# Nanobody substitutions against a YdhG-like protein

A histidine sat among the leucines of a helix near the C-terminus of the target, a YdhG-like domain-containing protein from Chloroflexota. Its ring offered both a flat surface and hydrogen-bonding groups in an otherwise oily stretch.

Target sequence, possibly a single domain of the protein: MTAIDDYLTTVEPSKRKELDRIRALAKQTVPDAEEAIVYGMPTLKYRNKPLLGFAARKNHIGIYPYSGQVIETLQDQLQDYSSSKGAIRIPLDRPISEEMLQQIIHLRLLQITHS

Starting nanobody (VHH): QVQLQESGGGLVQAGGSLRLSCAASGGTLTRYLMAWFRQAPGKAREFAAGILGIAGVTDYEDSVKGRFTISRDNAKNTMYLQMNSLKPEDTAVYYCAALSLRSPDVSYKPETFDYWGKGTQVTVSS

This is the structural model for those sequences.
């Protein structure tokens, strides 16, 4: 039982299913990541820094790499999604691919471990 | 199991250029963090340049920025390091290396990399 489990009980089923998938893929990518709630949303942390946030929104899933630089670096690959400085908006009918999610995570992870 | 083979090393005068190649077999380069490391005599193996995943995001050690360009050709499954404006302090054995993106410890530290080439010598004379 984690704080992310508690959050997910409040999420409608179709969004919960997608958030569970994102959570599982992210933990497979970085097994040492710790679960938390940061800014009111599910977040994985690595070495006490936020690695990846993922939350239900009204009409989409939000992905939050905690780095505007990660989003900017991947802007060409993210053209199919709406994005802002800190957020990527994933429509429920066009879920994020495993490869794209891993790319986001690895770029953020390199920021955490390198700088 | 990825196998890596460097080529393109040699002797060059300061200010000159070399292009290193790293041919890969047994795996697709876009599934890895690929990097060039170099080891000067009597020194530790150090990160020089990296290229990450499908997006091909590049990064460089500060002393080579603007002089070295990492690239790859996905069709040939080959990574390159174009080295321009070479200096005597660039003299080293250059290694290509691959780190699986399924690894929990993704970094540019040499000890995290799973696969290594045998290295190619680059010697820059004054």

All structures and binding outcomes here were computed, with no affinity measurements behind them. Numbering runs sequentially along each chain rather than following an antibody scheme. A script chose the substitutions, and each variant was built on and compared with the best design so far, called the template. The first template was the starting nanobody, which had no reliable placement on the target.

## L52I+Y108M

L52I+Y108M came out behind in the prediction. It moved a side-chain branch closer to the backbone in CDR2 and replaced a CDR3 ring with a flexible chain. Neither design docked convincingly, so contacts could not explain the difference.

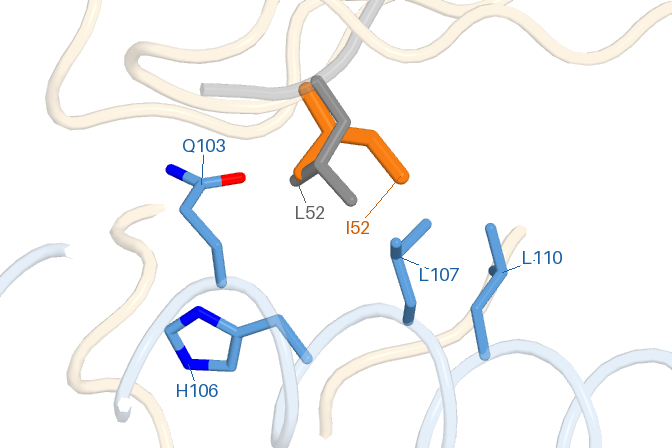
L52I is shown near target Q103, H106, L107 and L110, with the old side chain gray, the new one orange and target residues blue. Here and below, any dashes link polar atoms that lie close in one sampled model; only those that persist from model to model count as bonds in the text.

## L33Y+L101V

With L33Y+L101V, predicted binding was weaker. CDR1 gained an aromatic ring and a CDR3 side chain was shortened, but the nanobody's position remained too uncertain to interpret.

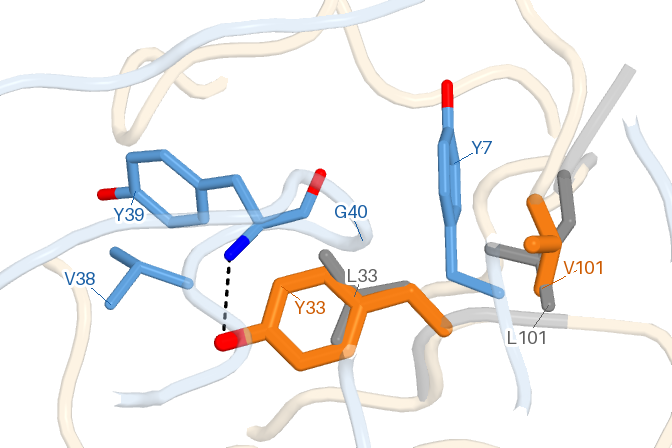
L33Y and L101V are shown with target Y7, V38, Y39 and G40, the old binder overlaid on the new pose.

## L33W+L52V+Y108V

L33W+L52V+Y108V was a poorer predicted binder. Adding bulk in CDR1 while trimming CDR2 and CDR3 produced no dependable interface to examine.

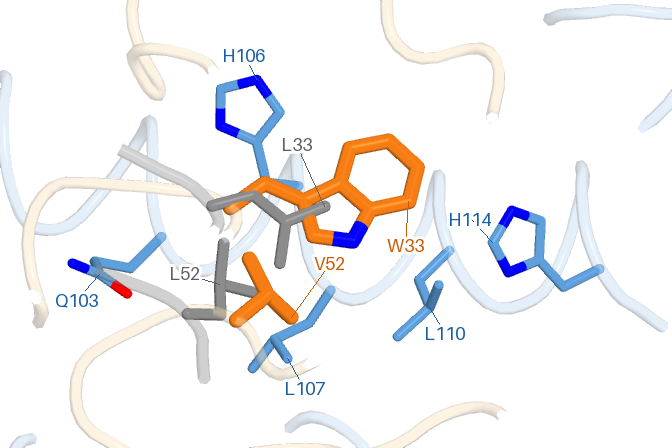
L52V and L33W appear with target Q103, H106, L107, L110 and H114.

## G53H+S103L+S107T

Predicted binding was weaker for G53H+S103L+S107T. A CDR2 glycine and two CDR3 serines all became larger residues, and again no trustworthy contacts were available as an explanation.

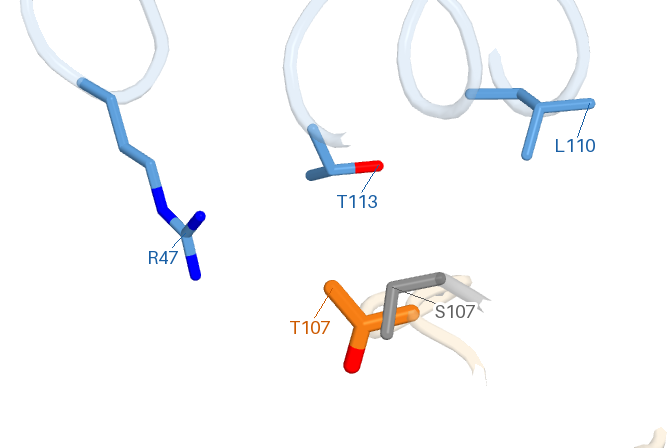
S107T is drawn with target R47, L110 and T113.

## I54R+P104G

I54R+P104G fell behind in the prediction. Arginine added a charge to CDR2 and glycine freed the CDR3 backbone from a proline ring, without settling where the nanobody sat. The starting sequence was still the template.

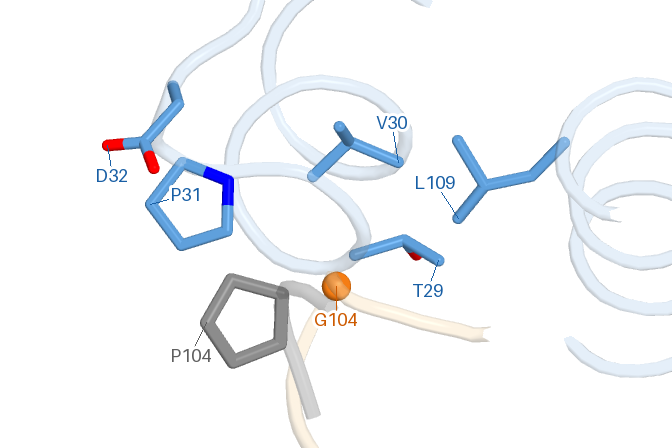
P104G is drawn with target T29, V30, P31, D32 and L109.

## G56A+P104L+V106L

G56A+P104L+V106L was a far better predicted binder and became the template. The model now placed the nanobody with confidence. In CDR3, L104 lay against target V30, P31, D32 and Y46, and its backbone hydrogen-bonded to Y46. Binder L106 nestled against target H106, L109 and L110 and made a backbone hydrogen bond to target T113. A56 in CDR2 had no consistent contact.

Leucine reaches farther than proline or valine, and the two new side chains plausibly covered neighbouring nonpolar patches. Removing proline also restored a backbone NH. Because the substitutions arrived together, none could be credited alone.

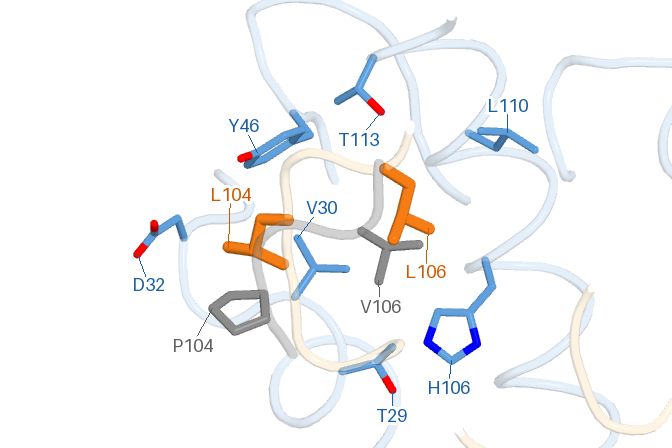
P104L and V106L are shown with target T29, V30, D32, Y46, H106, L110 and T113.

## S100D+S103T+F113M

S100D+S103T+F113M came out ahead in the prediction and was carried forward. None of the new CDR3 residues touched the target consistently. Of the old ones, only S103 had, grazing target L109.

The contacts shifted nearby instead. Binder L104 gained packing against target L109, while binder D105 gained a hydrogen bond to target Y46 and contact with T113. Backbone hydrogen bonds from binder L101 to target H106 and from binder L104 to target Y46 disappeared. The substitutions may have reshaped the loop indirectly.

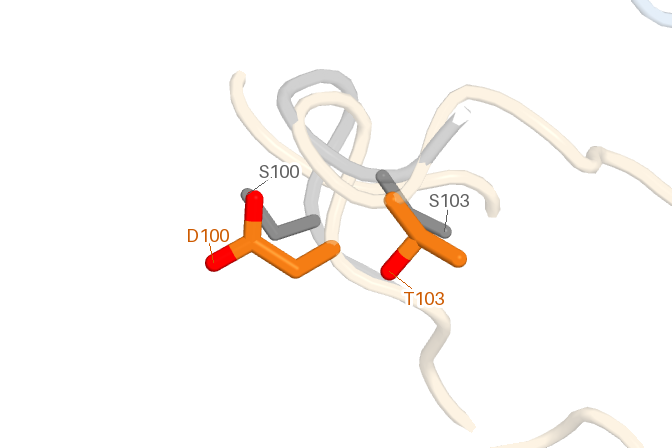
S103T and S100D are shown, with no target residue close enough to draw.

## L52T+A55P+D105F

Predicted binding was far weaker with L52T+A55P+D105F, and the placement became unreliable. In the template's CDR2, L52 had rested on target L107, while A55 touched target Q77 and Q103 and hydrogen-bonded to Q103 through its backbone. Binder D105 had formed a salt bridge with target R47 alongside its Y46 hydrogen bond.

Phenylalanine could replace neither polar interaction, threonine offered less nonpolar surface, and proline constrained the backbone. Any of these could have contributed, and the template was kept.

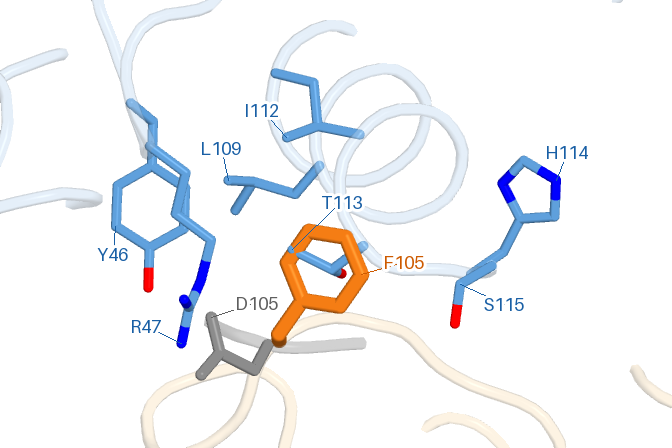
D105F is shown with target Y46, R47, L109 and T113, the variant overlaid on the earlier design's pose.

## A55L+Y108W

A55L+Y108W gave stronger predicted binding and became the new template. Binder L55 exchanged alanine's contact with target Q77 for one with M100, keeping both the packing and the backbone hydrogen bond to Q103. In CDR3, Y108 had only brushed target L110, whereas W108 lay against it and formed a backbone hydrogen bond to target H114. Binder V57 also gained contact with target Q103.

Both larger side chains met hydrophobic partners, so better coverage of the helix was a likely reason, though their shares were not separated.

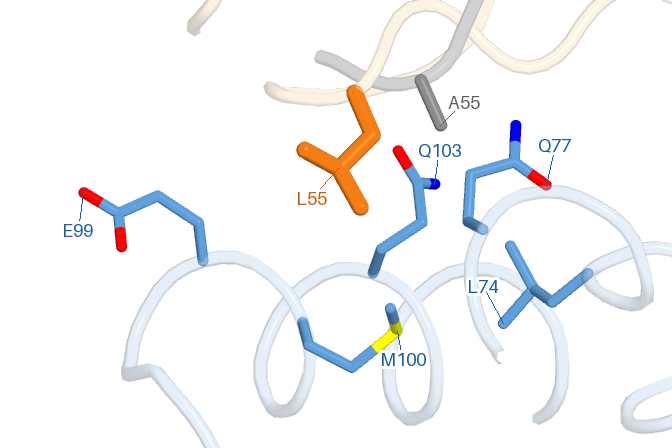
A55L is drawn with target L74, Q77, E99, M100 and Q103.

## S107D+W108L

S107D+W108L came out far behind in the prediction, with no convincing docking. Binder S107 had sat against target H114, and W108 had engaged target L110 and H114. Aspartate may have brought a charge that was costly to bury, while leucine lacked the broad face of tryptophan. Neither was retained.

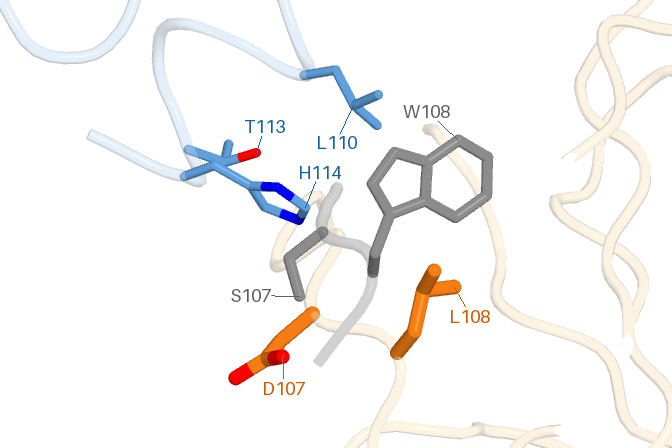
S107D and W108L appear with target L110, T113 and H114.

## L55Q+L104F+W108Y

L55Q+L104F+W108Y was a much poorer predicted binder and lost the template's defined placement. Glutamine put a polar amide where binder L55 had met target M100. Phenylalanine put a rigid ring where binder L104 had fitted against target V30, Y46 and L109. Tyrosine at binder position 108 had been compatible with docking earlier, so that reversion alone seemed an unlikely explanation.

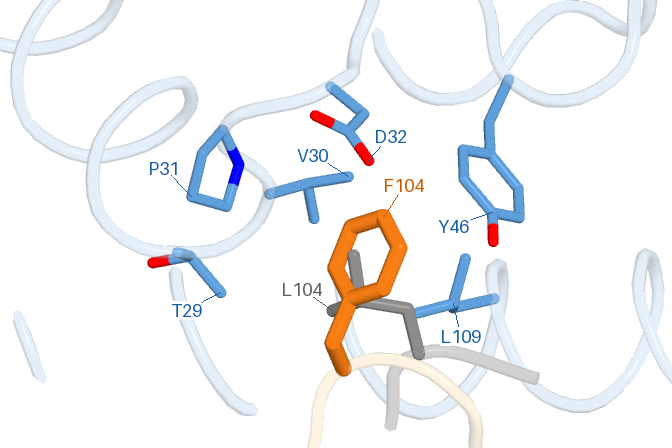
L104F is shown with target T29, V30, P31, D32, Y46 and L109.

## L52R+I54N+L106F

For L52R+I54N+L106F, predicted binding was far weaker and no reliable interface remained. Binder L52 had lain against target H106 and L107 with a backbone hydrogen bond to Q103, and binder I54 had touched target E99. Both became polar.

Binder L106 had combined packing on target H106, L109 and L110 with backbone hydrogen bonds to T113 and H114. A bulkier ring there might have displaced that backbone, although the CDR2 changes could equally have been responsible.

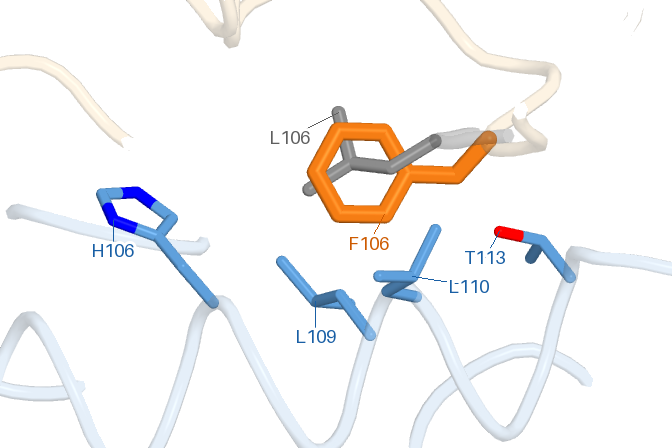
L106F is drawn with target H106, L109, L110 and T113, the variant overlaid on the earlier design's pose.

## L52G+V57I

The prediction put L52G+V57I far behind, without a dependable docking position. Glycine removed the side chain that had covered target H106 and L107. Binder V57 had touched target Q103 and L107, and isoleucine enlarged it only modestly. Losing the leucine seemed the likelier cause, but crowding at binder position 57 could not be excluded.

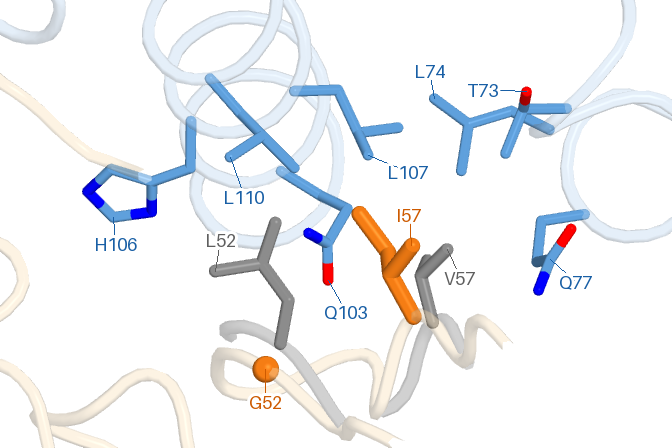
V57I and L52G appear with target Q77, Q103, H106, L107 and L110, the variant overlaid on the earlier design's pose.

## L52R+L101Y+S107H

L52R+L101Y+S107H had much weaker predicted binding and could not be placed with confidence. Binder L52 and L101 had both contacted target H106, and binder S107 had touched target H114. All three replacements were larger, and one was charged, so they may have crowded the two target histidines.

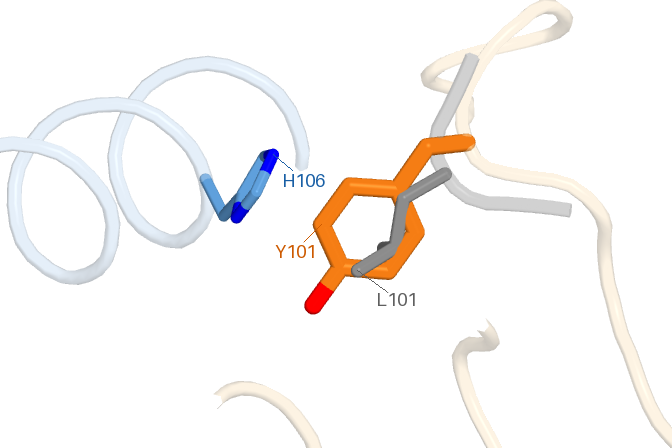
L101Y is shown with target H106, the variant overlaid on the earlier design's pose.

## L52K+L104P

L52K+L104P was a far poorer predicted binder, and its placement was uncertain. Lysine brought a charge to the position that had covered target H106 and L107. Proline restored the starting residue in place of the leucine that had reached target V30, Y46 and L109. Nonpolar contact was probably lost in both loops, and the template stood.

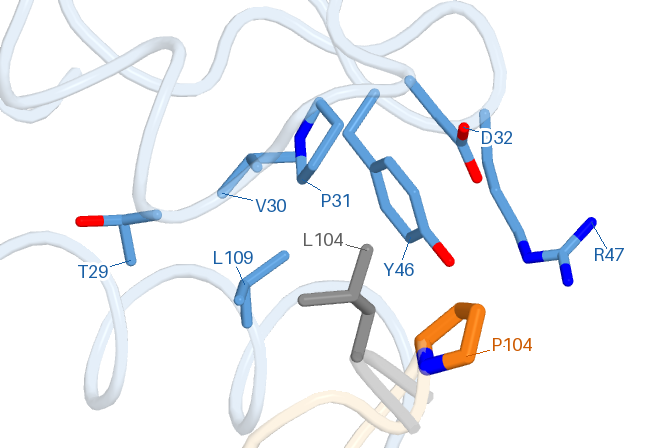
L104P is drawn with target V30, P31, D32, Y46, R47 and L109, the variant overlaid on the earlier design's pose.

## The resulting design

The best design carried A55L+G56A+S100D+S103T+P104L+V106L+Y108W+F113M. Its predicted binding was far stronger than that of the starting nanobody, and its interface was modelled with confidence.

Final sequence: QVQLQESGGGLVQAGGSLRLSCAASGGTLTRYLMAWFRQAPGKAREFAAGILGILAVTDYEDSVKGRFTISRDNAKNTMYLQMNSLKPEDTAVYYCAALDLRTLDLSWKPETMDYWGKGTQVTVSS

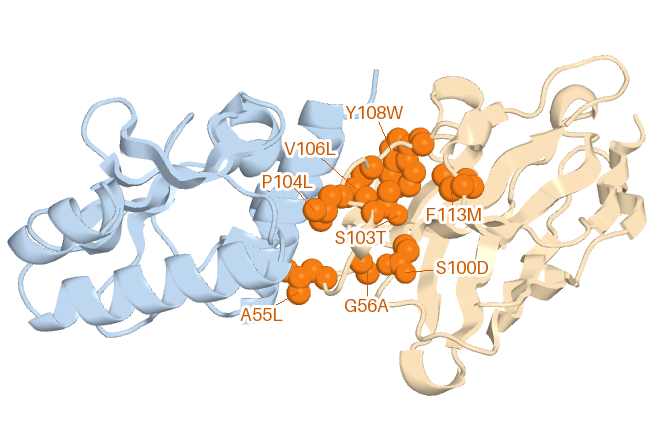
The whole final complex is shown with the target pale blue, the binder pale orange and side chains that differ from the start as orange spheres.

## What the predictions favored

The predictions favored hydrophobic side chains from CDR2 and CDR3 along the target helix around H106. In CDR3, leucine at 104 reached target V30, Y46 and L109, leucine at 106 covered target H106, L109 and L110, and tryptophan at 108 lay on target L110. Binder L101 also touched target H106. In CDR2, L52, I54, L55 and V57 together covered target E99, M100, Q103, H106 and L107.

Polar interactions bordered this packing. Binder D105 paired with target Y46 and R47, a small serine at binder 107 sat against target H114, and binder K109 hydrogen-bonded to the backbone of target S115. The binder's backbone bonded to target Q103, T113 and H114.

The predictions disfavored variants that replaced binder L52, put aromatic rings at binder 101 or 104 through 106, returned proline to 104, made 54 or 55 polar, or enlarged S107. Since every variant combined substitutions, these preferences applied to the combinations tried and remained inferences for any single position.